# Side-chain choices in a minibinder against GMP synthase

The starting design is a 78-residue helical minibinder, modelled with its long first helix lying across the ATP pyrophosphatase domain of glutamine-hydrolyzing GMP synthase from Corynebacterium glutamicum. All structures and binding outcomes here are computed predictions, not laboratory measurements.

Target sequence: WTAANIAEELIEKVREQIGEDGRAICGLSGGVDSAVAGALVQRAIGDRLTCVFVDHGLLRAGEREQVEKDFVAATGAKLVTVDERQAFLSKLAGVTEPEAKRKAIGAEFIRSFERAVAGVLEEAPEGSTVDFLVQGTLYPDVVESGGGSGTANIKSHHNVGGLPDDVEFKLVEPLRDLFKDEVRAVGRELGLPEEIVGR

Starting binder sequence: DLDVEFKSIEEFERFMQEMIDQTALFLLKIHRAGIRGLSGEEELDRLEIFFKARGLGKLFDDFLAVLDYPEEVRRQFQ

A model of the two together, with the target as the first chain:
Amino acid sequence: WTAANIAEELIEKVREQIGEDGRAICGLSGGVDSAVAGALVQRAIGDRLTCVFVDHGLLRAGEREQVEKDFVAATGAKLVTVDERQAFLSKLAGVTEPEAKRKAIGAEFIRSFERAVAGVLEEAPEGSTVDFLVQGTLYPDVVESGGGSGTANIKSHHNVGGLPDDVEFKLVEPLRDLFKDEVRAVGRELGLPEEIVGR
Amino acid sequence: DLDVEFKSIEEFERFMQEMIDQTALFLLKIHRAGIRGLSGEEELDRLEIFFKARGLGKLFDDFLAVLDYPEEVRRQFQ
């Protein structure tokens, strides 16, 4: 057992799951898990992955520079950045009801995120689709609340939230069976710098 | 005031990653369904429904609170 052998095994599993033509999006929040998951999938499918970094302004100092420079340099991944610091630095603080202010901030966040996602989808080659979403880890409340199936949210709810039943996406969970120390070791093996993996 | 507390910066980072992932999933589904021209408020209303239908209404409320009170979030990790 080594980090290199684990990384190689995980990369191959990702290739098998996505196939030769599959395309994926990976959301990056600046955490170790999403960075390592993105690095694994980049090794597996190359430029068929696009990473979307959401800079919500709540991360540690220097986080944005780490993702935009260090992650891309280490992985070669395509990266689209969503700058949401204005959504977190709202001028609405004294203007409206607290609930109305909260919704306005959330609306700005989702609008900005939607533009980035739409851009990724427009950049995909004609006749191709993005069918895969990379997920580095699950937040415990989602697992316990998600109907108990344990299968990704894709298969348990076809018409959730008024969406048509035939809209499906597949989750890629490359780190599912790893402990945090193993995730960090794989990240180092993939060339991620200590500023990212040692957090 | 912010009513959500995180045990660690790691828990906060996992929370934010989950919210980003669920929002990305929602946006991908909206786009694949051919739904276009929604305002940010309309998208947010649909996102709220997406979370609540899955029993995740609390998570959605916590997310909006985190976005609304960024300085209070930062103070948790000083």

The binder's first helix sets nonpolar side chains against target Phe109, Ile110, Phe113 and Val117, with salt bridges near either end. Its second helix meets target Lys103 to Ile110 and the loop around Val160, while its third reaches target Lys101 and Arg102. Each trial makes one mutation in the parent sequence, meaning the best design so far.

## 1. Leucine 64 to glutamine

Binder Leu64, in the third helix, rests against target Arg102. Would glutamine here be worth keeping?

Not especially; predicted binding barely changes, and the parent sequence stays. Gln64 only grazes target Arg102 and Gly106, which suggests that the leucine's packing contributes little.

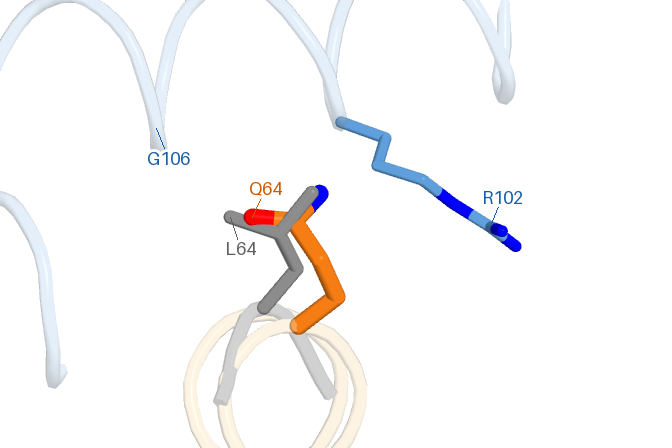
Leucine 64 to glutamine, with the old side chain in gray, the new one in orange, and target Arg102 and Gly106 in blue. Throughout, dashed lines are the polar contacts of just the one model drawn; the text counts only contacts that most of the models share.

## 2. Isoleucine 9 to valine

Binder Ile9, in the first helix, just brushes target Arg60. Is shortening it to valine likely to harm binding?

No, the prediction is neutral, and the mutation is not kept. Val9 lightly touches target Leu59 instead. With so little contact either way, one carbon probably matters little.

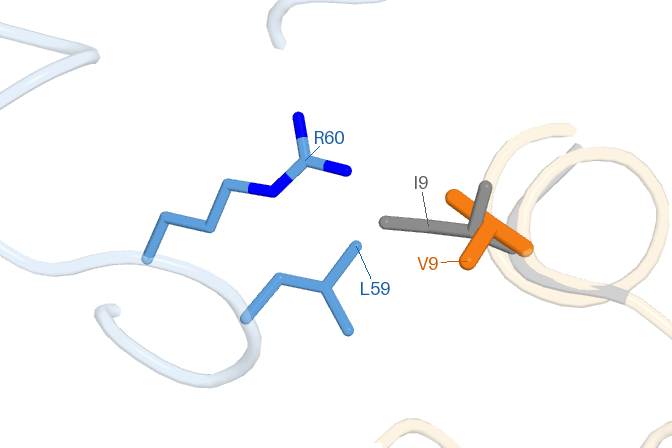
Isoleucine 9 to valine, beside target Leu59 and Arg60.

## 3. Leucine 44 to tryptophan

Binder Leu44, in the second helix, lies against target Lys103, Gly106 and Ala107. Should we expect tryptophan to boost binding?

No, expect a steep decline; leucine stays. The variant has no reliably predicted position on the target, so its contacts cannot explain the result. Plausibly, the small glycine and alanine let the helices approach too closely to admit a bulky indole ring.

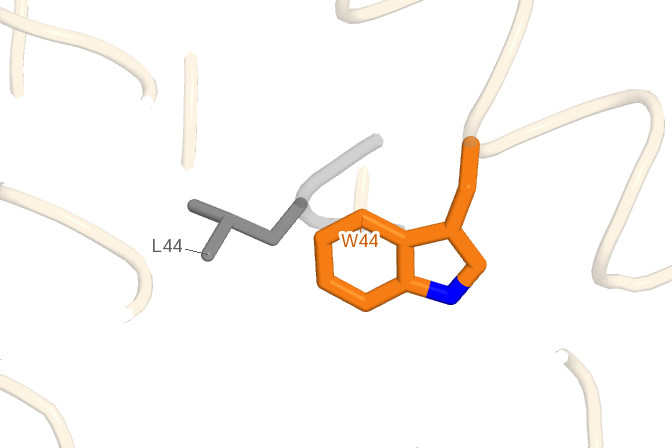
Leucine 44 to tryptophan, with the parent binder laid onto the variant's pose.

## 4. Isoleucine 49 to glutamate

Binder Ile49, in the second helix, contacts Gly161 in a target loop. Is the glutamate variant a poorer binder than the parent sequence?

No, it is predicted to be equivalent, and it is set aside. Glu49 skims target Val160 and Gly161. Its charge may be tolerated because it can stay in water.

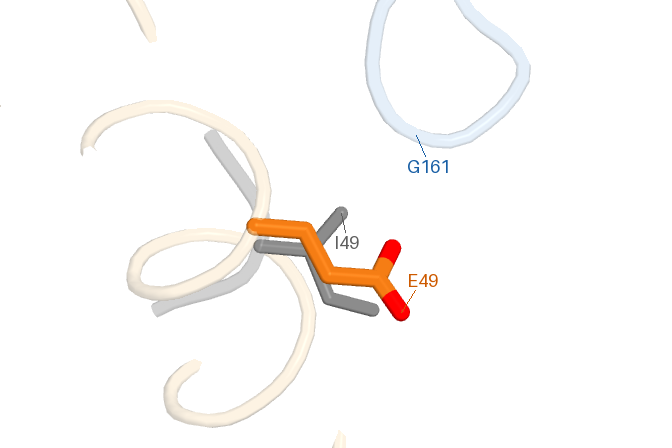
Isoleucine 49 to glutamate, near target Gly161.

## 5. Alanine 65 to serine

Binder Ala65, in the third helix, makes no consistent contact with the target. Might the serine variant bind more poorly?

No; predicted binding is similar, and alanine remains. Ser65 also finds no lasting partner, so its added hydroxyl apparently offers the interface nothing.

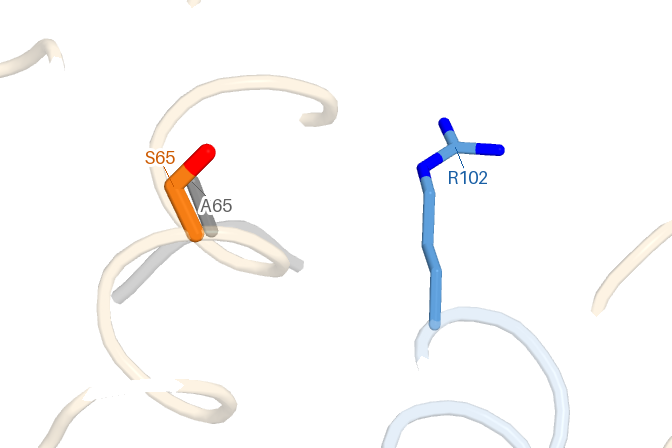
Alanine 65 to serine, shown with target Arg102.

## 6. Glutamate 43 to leucine

Binder Glu43, in the second helix, leans on target Ile110 and Glu114, bringing two negative charges close together. Would leucine be worth adopting?

Yes, predicted binding improves slightly, and this variant becomes the parent sequence. Leu43 touches the same two residues. It probably helps by removing the repulsion from Glu114 and giving Ile110 a nonpolar neighbour, although binder Asp45 loses its salt bridge to target Lys103.

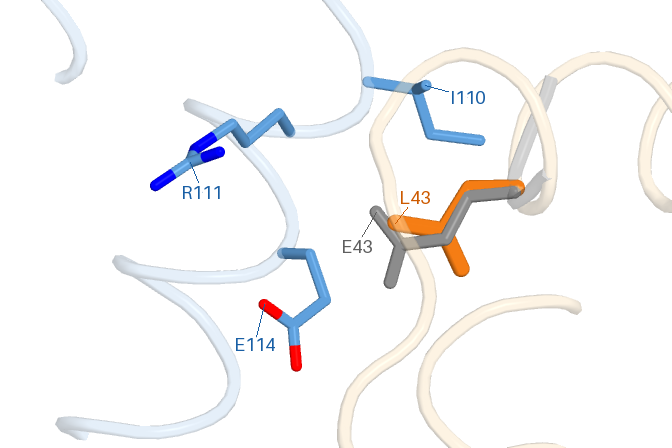
Glutamate 43 to leucine, with target Ile110, Arg111 and Glu114.

## 7. Glutamine 17 to glycine

Binder Gln17, in the first helix, hydrogen-bonds to the target backbone at Gly27 and Ser29 and to the side chains of Ser29 and Ser34. Is glycine likely to be harmful?

No, its computed effect is neutral, and the parent sequence keeps glutamine. Gly17 loses those bonds and scarcely reaches Ser29. A new hydrogen bond from binder Asp21 to the backbone of target Gly136 may compensate. The original bonds may also gain little over bonds to water.

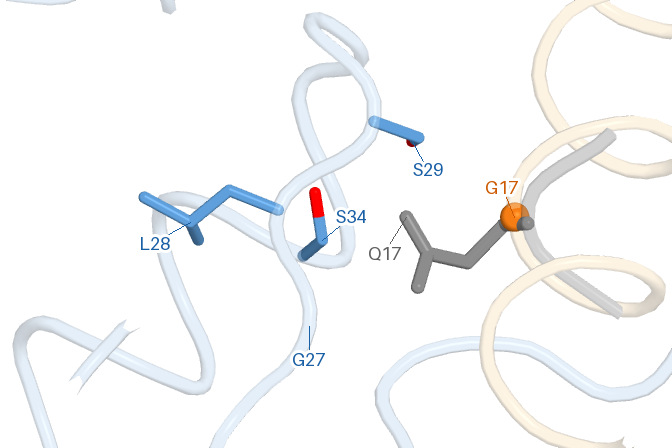
Glutamine 17 to glycine, with target Gly27, Leu28, Ser29 and Ser34.

## 8. Leucine 44 to histidine

Binder Leu44 still sits against target Lys103, Gly106 and Ala107. Should we expect histidine to strengthen binding?

No, expect little change; the mutation is not carried forward. His44 keeps contact with Lys103 and Gly106. Its single ring seems to fit where tryptophan's double ring does not, pointing to a limit on size more than on polarity.

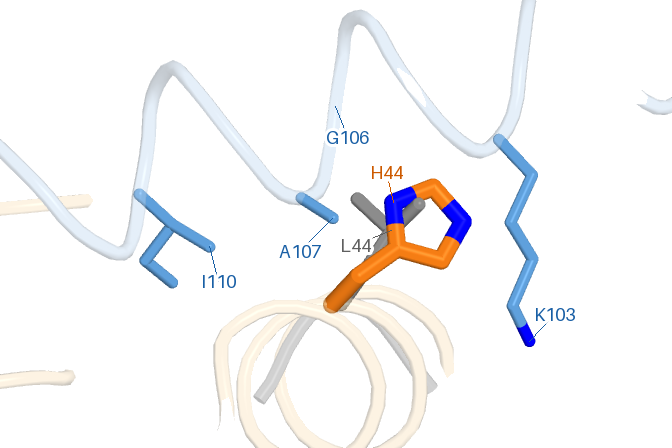
Leucine 44 to histidine, with target Lys103, Gly106, Ala107 and Ile110.

## 9. Leucine 64 to tyrosine

Binder Leu64 lies alongside target Arg102. Does tyrosine make a poorer binder than the parent sequence?

No, the two are modelled as equivalent, so leucine stays. Tyr64 also rests on Arg102. Since leucine, glutamine and tyrosine fare alike, this position appears permissive.

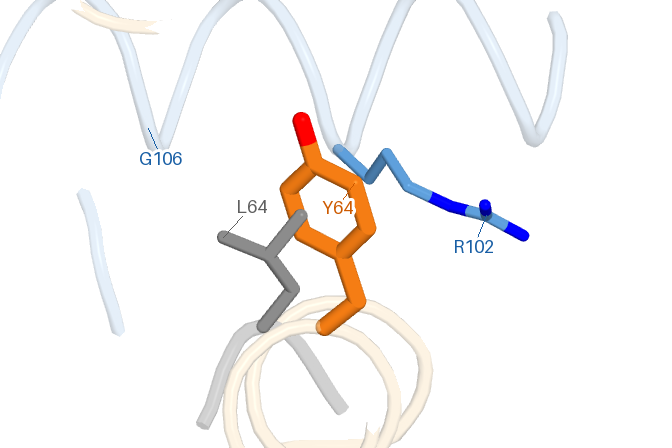
Leucine 64 to tyrosine, beside target Arg102 and Gly106.

## 10. Arginine 32 to valine

Binder Arg32, late in the first helix, forms a salt bridge with target Asp131, hydrogen-bonds to the Val130 backbone, and lies against Val167 and Phe169. Might valine be expected to weaken binding?

No; predicted binding is much the same, and arginine is retained. Val32 gives up both polar links but still touches Val167 and Phe169. That packing may suffice, or a new salt bridge between binder Glu10 and target Arg184 may offset the loss.

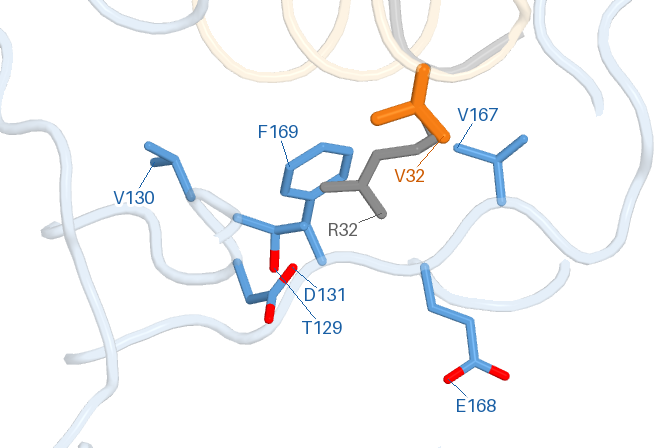
Arginine 32 to valine, with target Val130, Asp131, Val167 and Phe169.

## 11. Arginine 32 to lysine

Binder Arg32 links target Val130 and Asp131 with Val167 and Phe169. Would lysine, which carries the same charge, be worth keeping?

Not particularly; computed binding hardly moves, and the parent sequence stands. Lys32 holds the Asp131 salt bridge and the Phe169 contact. All three residues tried here touch Phe169, and valine's result suggests that the bridge is dispensable.

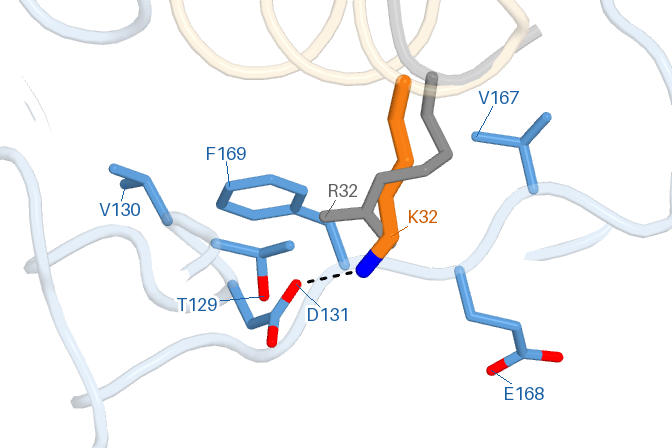
Arginine 32 to lysine, with target Val130, Asp131, Val167 and Phe169.

## 12. Leucine 59 to lysine

Binder Leu59, in the third helix, touches target Val142 in the current parent sequence. Is lysine likely to harm binding?

No, it is predicted to be beneficial, and it joins Leu43 in the parent sequence. Lys59 has no persistent target contact, and no contacts change elsewhere, so the interface does not explain the gain. One possibility is that this position is exposed enough to suit a charged side chain.

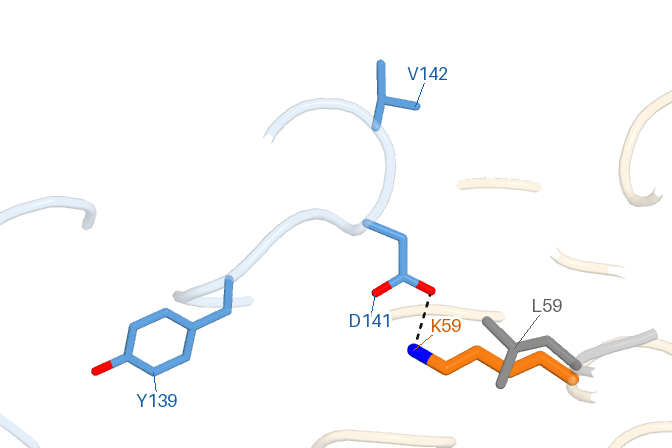
Leucine 59 to lysine, shown with target Tyr139, Asp141 and Val142.

## 13. Aspartate 68 to alanine

Binder Asp68, at the end of the third helix, forms salt bridges with target Lys101 and Arg102 and touches Ile105. Should we expect a boost from alanine?

Yes, a slight one is predicted, and the mutation is carried forward. Ala68 nestles against Lys101 and Arg102, and its backbone hydrogen-bonds to Lys101. Binder Leu67 now meets target Ile105, binder Tyr69 meets target Lys101, and the backbone of binder Asp1 bonds to target Arg102. The smaller side chain may let this region settle closer, outweighing the lost bridges.

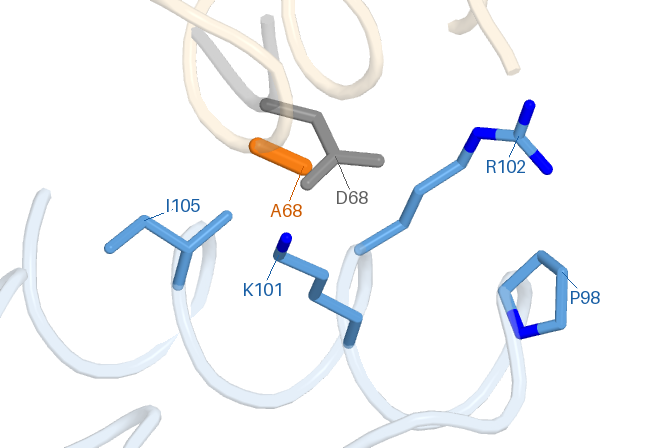
Aspartate 68 to alanine, with target Pro98, Lys101, Arg102 and Ile105.

## 14. Methionine 16 to asparagine

Binder Met16, in the first helix, rests on target His56. Is the asparagine variant a poorer binder than the parent sequence?

No, it is an equivalent binder in the prediction, and methionine stays. Asn16 hydrogen-bonds to His56, whose ring can take either polar or nonpolar partners. One kind of contact seems to substitute for the other.

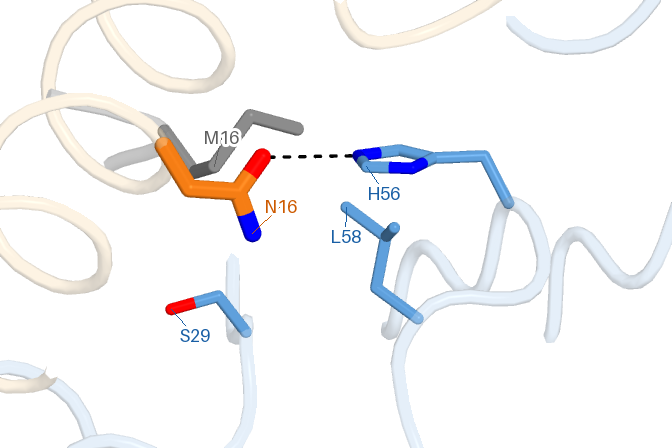
Methionine 16 to asparagine, with target Ser29, His56 and Leu58.

## 15. Threonine 23 to histidine

Binder Thr23, in the first helix, sits against target Phe109 and Phe113. Might the histidine variant bind more poorly?

No; modelled binding is similar, and threonine is retained. His23 touches both phenylalanines and adds target Ile110. Any benefit may be cancelled by losses elsewhere, including the salt bridge between binder Glu13 and target Arg199.

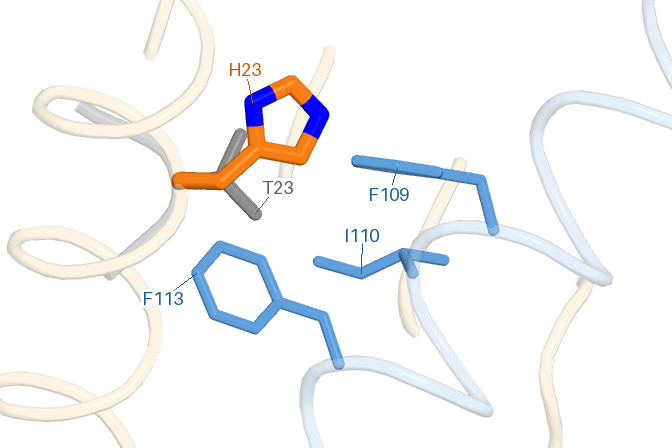
Threonine 23 to histidine, with target Phe109, Ile110 and Phe113.

## The resulting design and what the target favors

The best design carries three mutations: glutamate 43 to leucine, leucine 59 to lysine and aspartate 68 to alanine. It is predicted to bind far better than the starting design, and its interface is modelled with confidence.

Final binder sequence: DLDVEFKSIEEFERFMQEMIDQTALFLLKIHRAGIRGLSGEELLDRLEIFFKARGLGKKFDDFLAVLAYPEEVRRQFQ

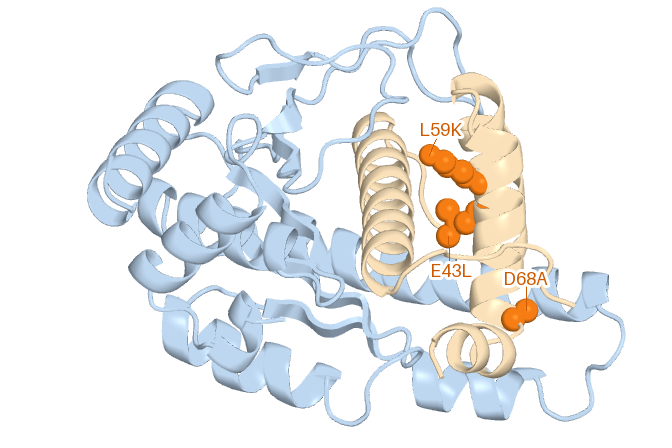
The final complex, with the target in pale blue, the binder in pale orange and the side chains that differ from the start as orange spheres.

The predictions favor a nonpolar face against the target helix bearing Phe109, Ile110, Phe113, Val117 and Leu121. Binder Ile20, Thr23, Phe26, Leu27, Leu28, Leu43, Phe63 and Leu67 supply it, while binder Leu25, Ile30 and Phe50 meet target loops. Most of these positions are untested, so their importance is inferred from the structure.

At binder position 43, the predictions slightly favor leucine over an acid beside target Glu114. At 68, they slightly favor a small, neutral residue, and at 59 they prefer lysine to leucine for reasons that remain unclear. Position 44 accepts the moderately sized leucine or histidine, but tryptophan there is the clearest thing to avoid.

Binder positions 9, 16, 17, 23, 32, 49, 64 and 65 tolerate the alternatives tried, even where hydrogen bonds or a salt bridge disappear. Overall, the predictions seem to reward a close, uncrowded fit more than the preservation of any one polar contact tested.